Side-chain swaps in a minibinder against a bacterial rhodanese-like domain-containing protein

This site on a bacterial rhodanese-like domain-containing protein asks a binder to cover nonpolar surface that lies among charged groups. A loop with two prolines and a helix bearing a tyrosine offer rings to pack against, while the acidic and basic side chains around them need either water or a polar partner.

Target sequence: MVVTSISRDEINSKLNKGEKIILVEALPKKYYDDMHLPGAINIPHDEVDRLAPQLLPDRSAEIIVYCASLPCPNSEIAAKRLMTLGYSNVKEYREGKQDWHEAGLPVVEQPR

Starting binder, 74 residues: SEDEEEEMIRGYARRFRERGISEREAREVARRFIEMERRMNREAGGRRRRRPWWMISPNELRRFIREVLRRLRQ

Structure prediction before any mutation:
């Protein structure tokens, strides 16, 4: 099972055009709370089966899963689980929120 | 849990194998990377938000992998 990749610039382009996409952060809640992409929801990789039915009711929606950075496997794990559950339009942003943040794009951060 | 840790080890190892590292070595690199993350997480409270412990740079990752492999091959 191979997860289709999507780049930072493609995501940003879709957001700028007003395309309906769902950004999913596959990290534990405390890392999502620390920093995440604007509008992203949190589905930790080990909670997909439990949370996806509630949070992602449309199985045809365009879903983009990301985690921290390139070595992080959470997004691939979560994306594969979503595909197994019948989500038909799942992509992975492999470079993750590190890439997004370093490009100067806006993030939501929790104050210290 | 042990099952969650093993899933993460397999996931990281798969990422490291994409870099051409053997399966056996990739699992050990993965184990050490997870240990590093765990240690850094316990010491959280860094001075800069641009490079938190969970956002390793490509150069740092290459250096980490090279050092682990060097030790394994001695």

All structures and outcomes here came from computational prediction, and none was measured. Residues belong to the binder unless labelled as the target's.

In the starting model, M8, Y12, R15 and F16 of helix 1 and L61 of helix 3 gathered around target P71 and P73. R14, R15 and E18 formed salt bridges with target E76, E92 and R94, respectively. N41 of helix 2 and W53 of the following loop met target Y31, and W54 lay against target M35, A68 and K97. Each variant was built on the current lead, the best design up to that point.

S57T and P58R, where the loop enters helix 3, were together predicted to be helpful. Position 57 only grazed target Q98 with either side chain. P58 had also just brushed that residue, whereas the longer arginine lay against target L70. Elsewhere, Y12 gained contact with target C72, and R49 with target R112. The added reach at 58 may have mattered, though neither swap was tested alone. Both were carried forward.

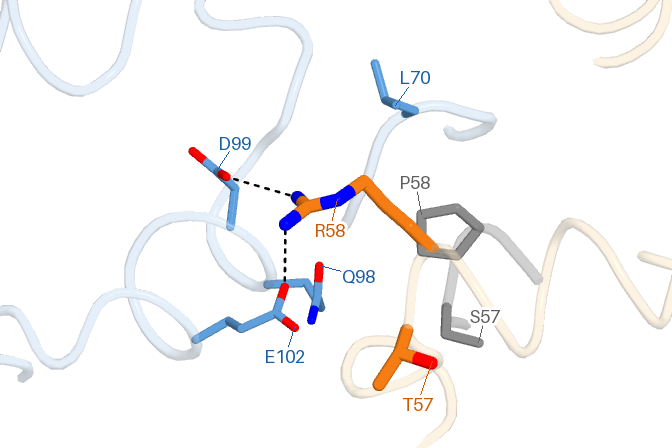
P58R and S57T near target L70, Q98, D99 and E102, with old side chains in gray, new ones in orange and target residues in blue. These views use one predicted model apiece and draw its polar contacts as dashes; some don't hold up in repeat predictions, and the text doesn't count them.

A variant with E7D and Y12T in helix 1 underperformed the current lead in silico. E7 had rested on target I77, and Y12 had covered target P71, C72 and P73. With both shortened, the binder could not be placed reliably. Losing an aromatic face against the prolines was a plausible cause, but E7D could have contributed.

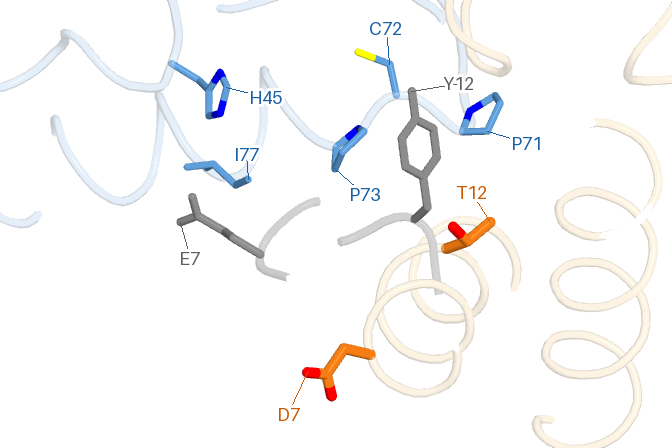
Y12T and E7D with target H45, P71, C72, P73 and I77.

E4L, R14N and E18V, all in helix 1, were predicted to be very harmful as a set. They removed a possible repulsion between E4 and target D46, but also the charges that paired R14 with target E76 and E18 with target R94. No dependable complex emerged, suggesting that the lost salt bridges outweighed any relief.

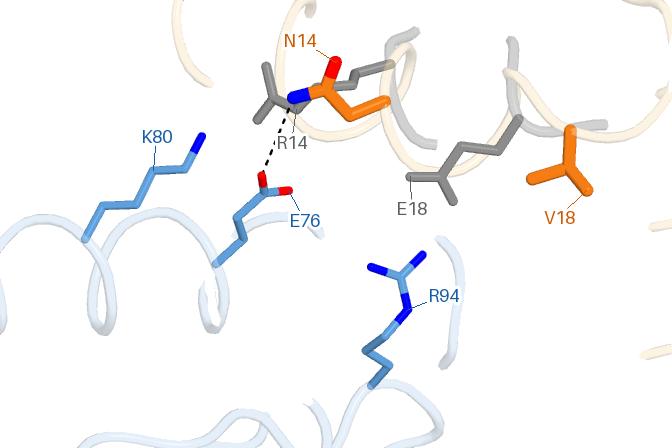
R14N and E18V with target E76, K80 and R94.

Pairing F16Y in helix 1 with R49K in the loop was predicted to be harmful. In the current lead, F16 touched target P71, while R49 formed a salt bridge with target D34 and lay against target R112. Both swaps were chemically conservative, yet the binder's position became uncertain, leaving no new contacts to explain why.

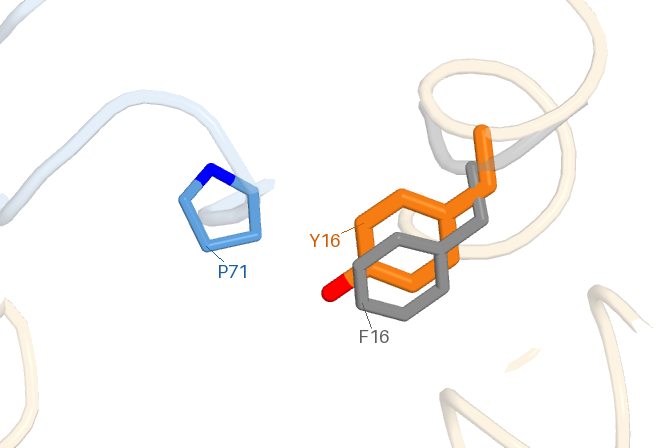
F16Y beside target P71, with the variant laid onto the earlier design's pose.

R58W alone, in helix 3, underperformed by a wide margin in silico. The arginine had leaned on target L70, and the tryptophan variant found no convincing arrangement on the target. A bulky, neutral ring may fit poorly in a spot bordered by target D99 and E102, even with a leucine close by.

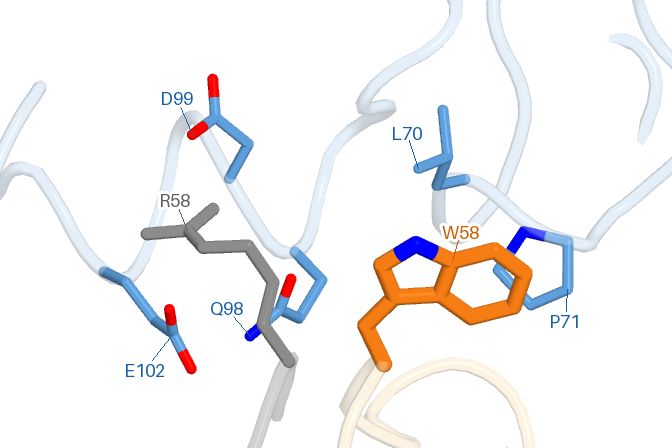
R58W among target L70, P71, Q98, D99 and E102.

The helix 1 swaps E7R and F16M were predicted to do considerable harm. One reversed the charge next to target I77, and the other exchanged the flat ring on target P71 for a flexible chain. The modelled complex was too uncertain to read. Both variants that altered F16 had fallen behind, although each carried a second swap.

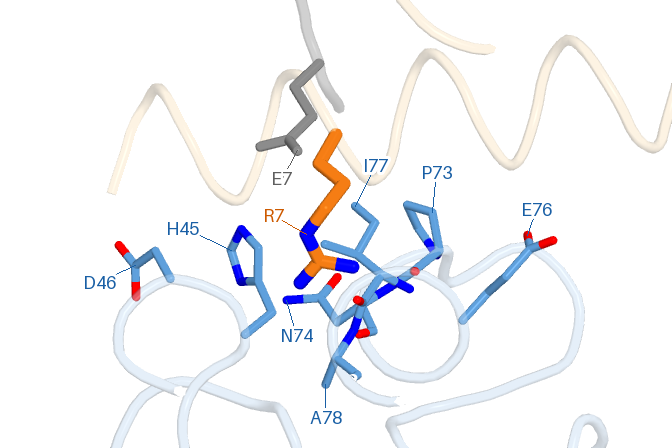
E7R, laid onto the earlier design's pose, near target H45, D46, E76 and I77.

With R19M in helix 1 and F33Y and E37Q in helix 2, the design strongly outperformed the current lead in silico. Position 19 had no lasting target contact before or after, position 33 stayed against target P71, and position 37 lost a faint touch on target Y31. R15 gained packing on target P73 but lost its hydrogen bond to the backbone of target C72. W54 lost its hydrogen bond to target D34, and E18 came near the like charge of target E76. These shifts did not explain so large a gain. All three swaps were kept.

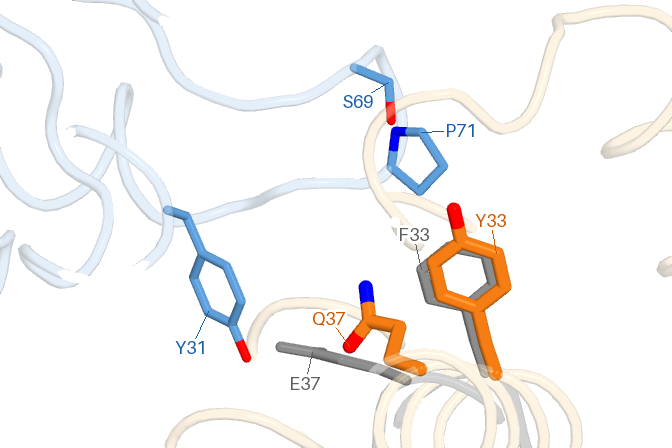
F33Y and E37Q with target Y31, S69 and P71.

Restoring three starting residues through Y33F, T57S and R58P was predicted to be harmful. Phenylalanine still met target P71, and position 57 remained peripheral. In the current lead, however, R58 had formed a salt bridge with target D99, whereas proline only skimmed target Q98. That loss offered a likely explanation, though the missing hydroxyl at 33 could also have counted.

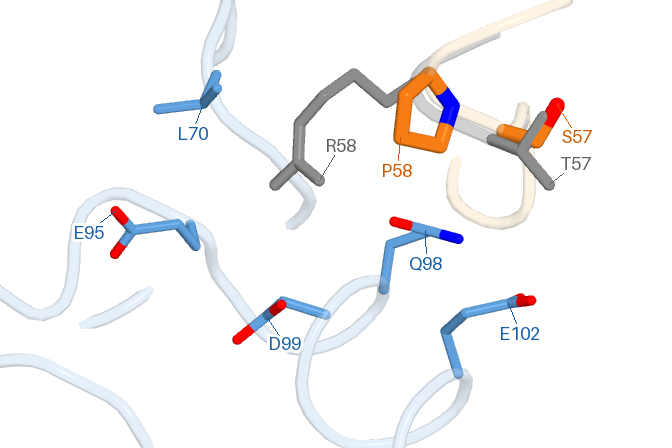
R58P and T57S with target L70, E95, Q98, D99 and E102.

Y33L in helix 2 with L61M in helix 3 underperformed badly in silico. Both original side chains had pressed on target P71, and the variant had no trustworthy placement. The pocket around that proline may depend on side-chain shape as well as nonpolar character.

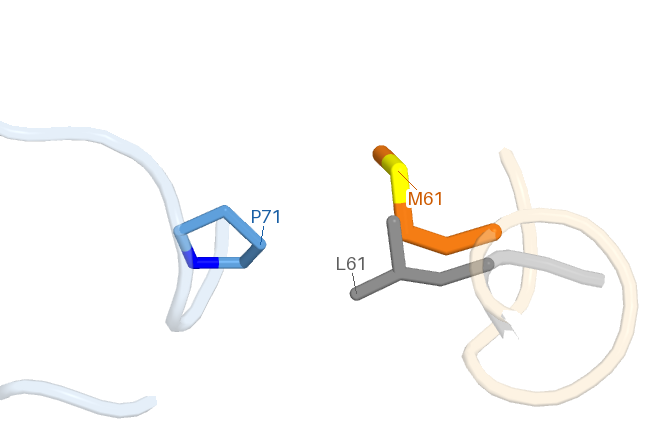
L61M beside target P71.

The single helix 1 swap R14I was predicted to be very harmful. The salt bridge to target E76 disappeared, and isoleucine made no stable contact in its place. R15 regained its hydrogen bond to the backbone of target C72, which did not compensate. Because the swap stood alone, it pointed fairly directly to the value of a positive charge at 14.

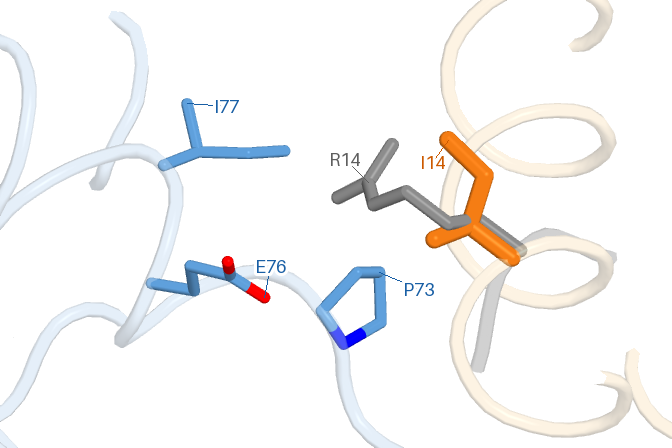
R14I with target P73, E76 and I77.

In the loop, W54F and I56V together fell far below the current lead in silico. W54 had spread across target Y31, D34, M35, A68 and K97, while I56 scarcely reached target Q98. The variant's binding mode was unresolved. The smaller phenyl ring probably could not cover the same surface as the indole, although the two swaps were not separated.

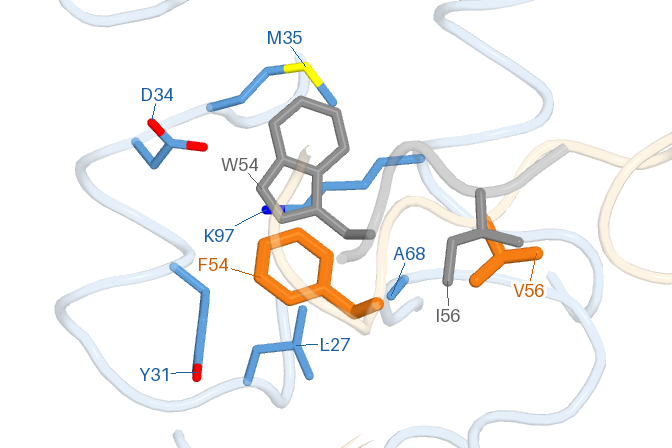
W54F and I56V with target L27, Y31, D34, M35, A68 and K97.

I56N, on its own in the same loop, was predicted to be harmful. Either side chain made only glancing contact with target Q98, and R15 recovered its hydrogen bond to the backbone of target C72, so the contacts did not account for the decline. Isoleucine may instead help to hold the binder's own loop in shape.

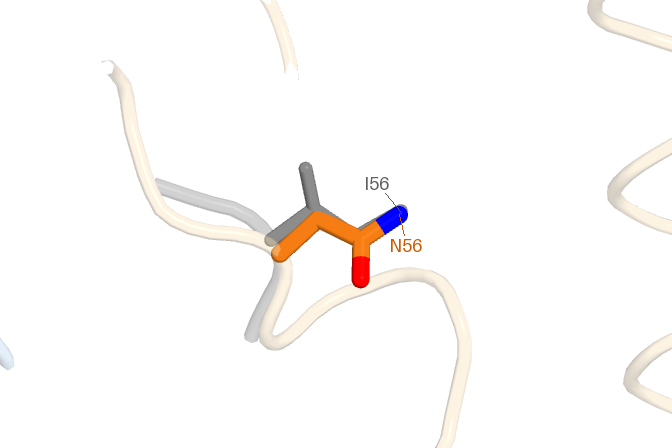
I56N, with no target residue close enough to be drawn.

A variant combining Y33W in helix 2 and T57D in the loop underperformed in silico. Tryptophan did not keep the contact with target P71, and aspartate lost threonine's light touch on target Q98 and E102. N41 came off target Y31, W53 left target A68, and the bridge from R58 to target D99 broke, although helix 1 gained contacts with target H45, C72 and I77. An oversized ring, or a new negative charge near the target's acidic residues, may have shifted the binder.

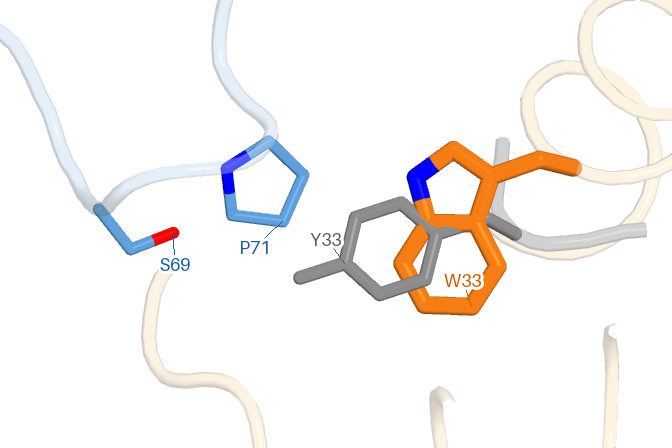
Y33W with target S69 and P71.

M8S and Y12R in helix 1, along with R49F in the loop, brought a large predicted loss. M8 had rested on target P73 and Y12 on target P71, C72 and P73, whereas R49 no longer had a consistent partner. The variant could not be seated with any certainty. As with Y12T, stripping nonpolar cover from the proline loop seemed the likeliest cause.

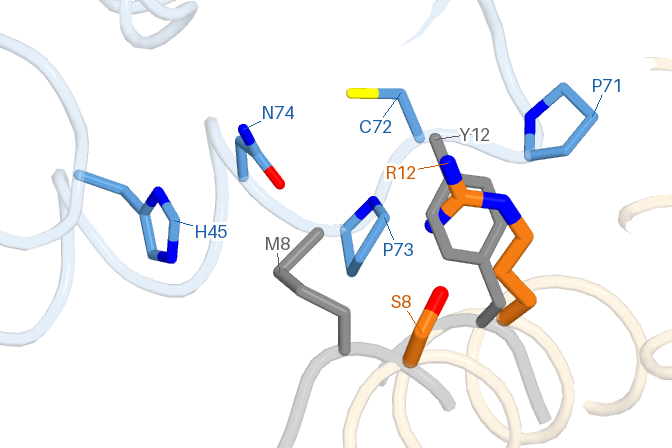
Y12R and M8S with target H45, P71, C72, P73 and N74.

N41D in helix 2 outperformed the current lead in silico. Asparagine had simply rested against target Y31. Aspartate kept that contact, added a hydrogen bond to the tyrosine and formed a salt bridge with target K30. The hydrogen bonds from R15 to the backbone of target C72 and from W54 to target D34 also returned. A carboxylate of nearly the same size as the amide probably suited the neighbouring lysine and hydroxyl without disturbing the packing. The swap was carried forward.

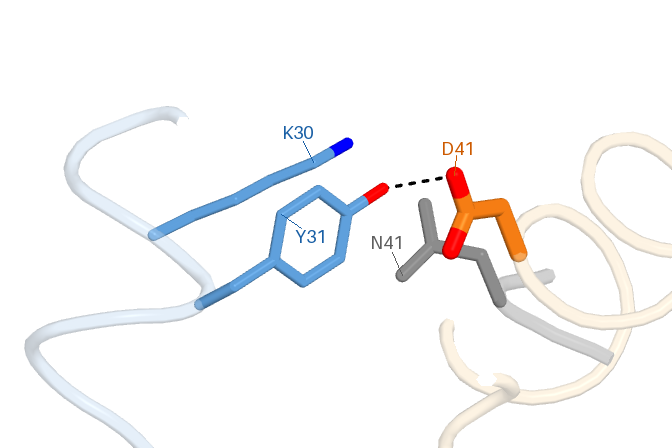
N41D with target K30 and Y31.

R14K in helix 1 and R27E in helix 2 were predicted to be harmless, with no clear gain. Lysine preserved the salt bridge to target E76, though it sat near the like charge of target K80, and position 27 had no regular target contact in either form. The current lead was retained.

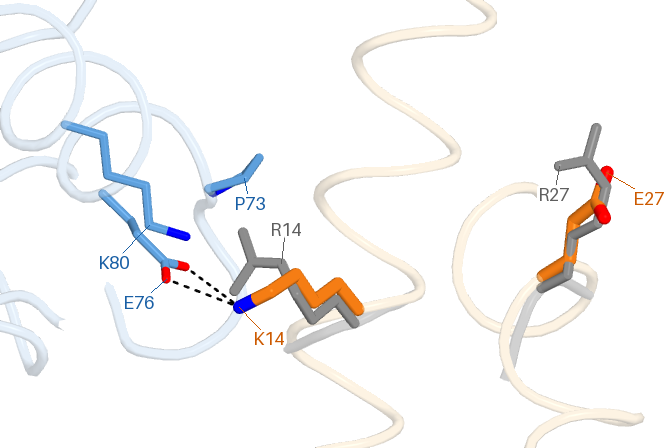
R14K and R27E, with target P73, E76 and K80.

R10E and R14K in helix 1, together with G45A in helix 2, came out about level with the current lead in silico. Positions 10 and 45 had no persistent target partner before or after, and lysine again paired with target E76. Set beside R14I, this suggested that either long, positive side chain could serve at 14. These swaps were not adopted.

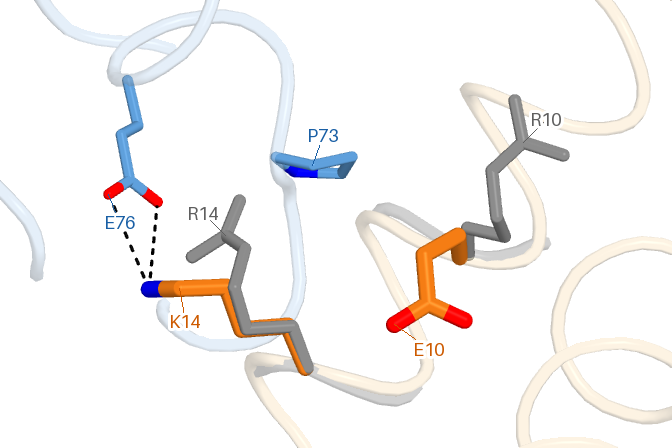
R14K and R10E, with target P73 and E76.

The best design overall was the N41D variant, carrying R19M, F33Y, E37Q, N41D, T57 in place of serine and R58 in place of proline. It far outperformed the starting binder in silico, and its interface was predicted with confidence.

Final sequence: SEDEEEEMIRGYARRFREMGISEREAREVARRYIEMQRRMDREAGGRRRRRPWWMITRNELRRFIREVLRRLRQ

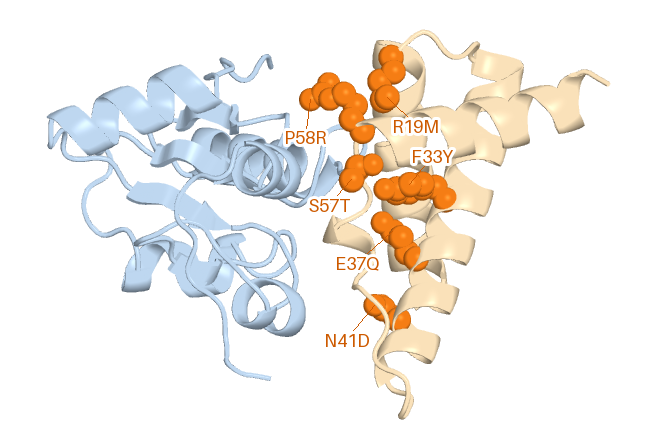
The whole final complex, with the target in pale blue, the binder in pale orange and side chains that differ from the start as orange spheres.

For this target, the predictions favored a close-fitting nonpolar cover over target P71 and P73, supplied by aromatic rings at 12, 16 and 33 together with M8 and L61. They also favored W53 and W54 on the patch around target Y31. Most of the evidence for these positions came from modelled contacts and combined swaps, so their individual shares remained uncertain.

Around those patches, the predictions favored matched charges: arginine or lysine at 14 for target E76, aspartate at 41 for target K30 and Y31, and arginine at 58 near target D99. Single swaps supported all three positions. R15 and E18 added modelled salt bridges, the former to target E76 and E92 and the latter to target R94. Positions 10, 27 and 45 tolerated the changes tried. The predictions argued against neutralizing 14 or 58, placing asparagine at 56, and shrinking or reshaping the side chains around the target's prolines or at 54, even when a swap looked conservative.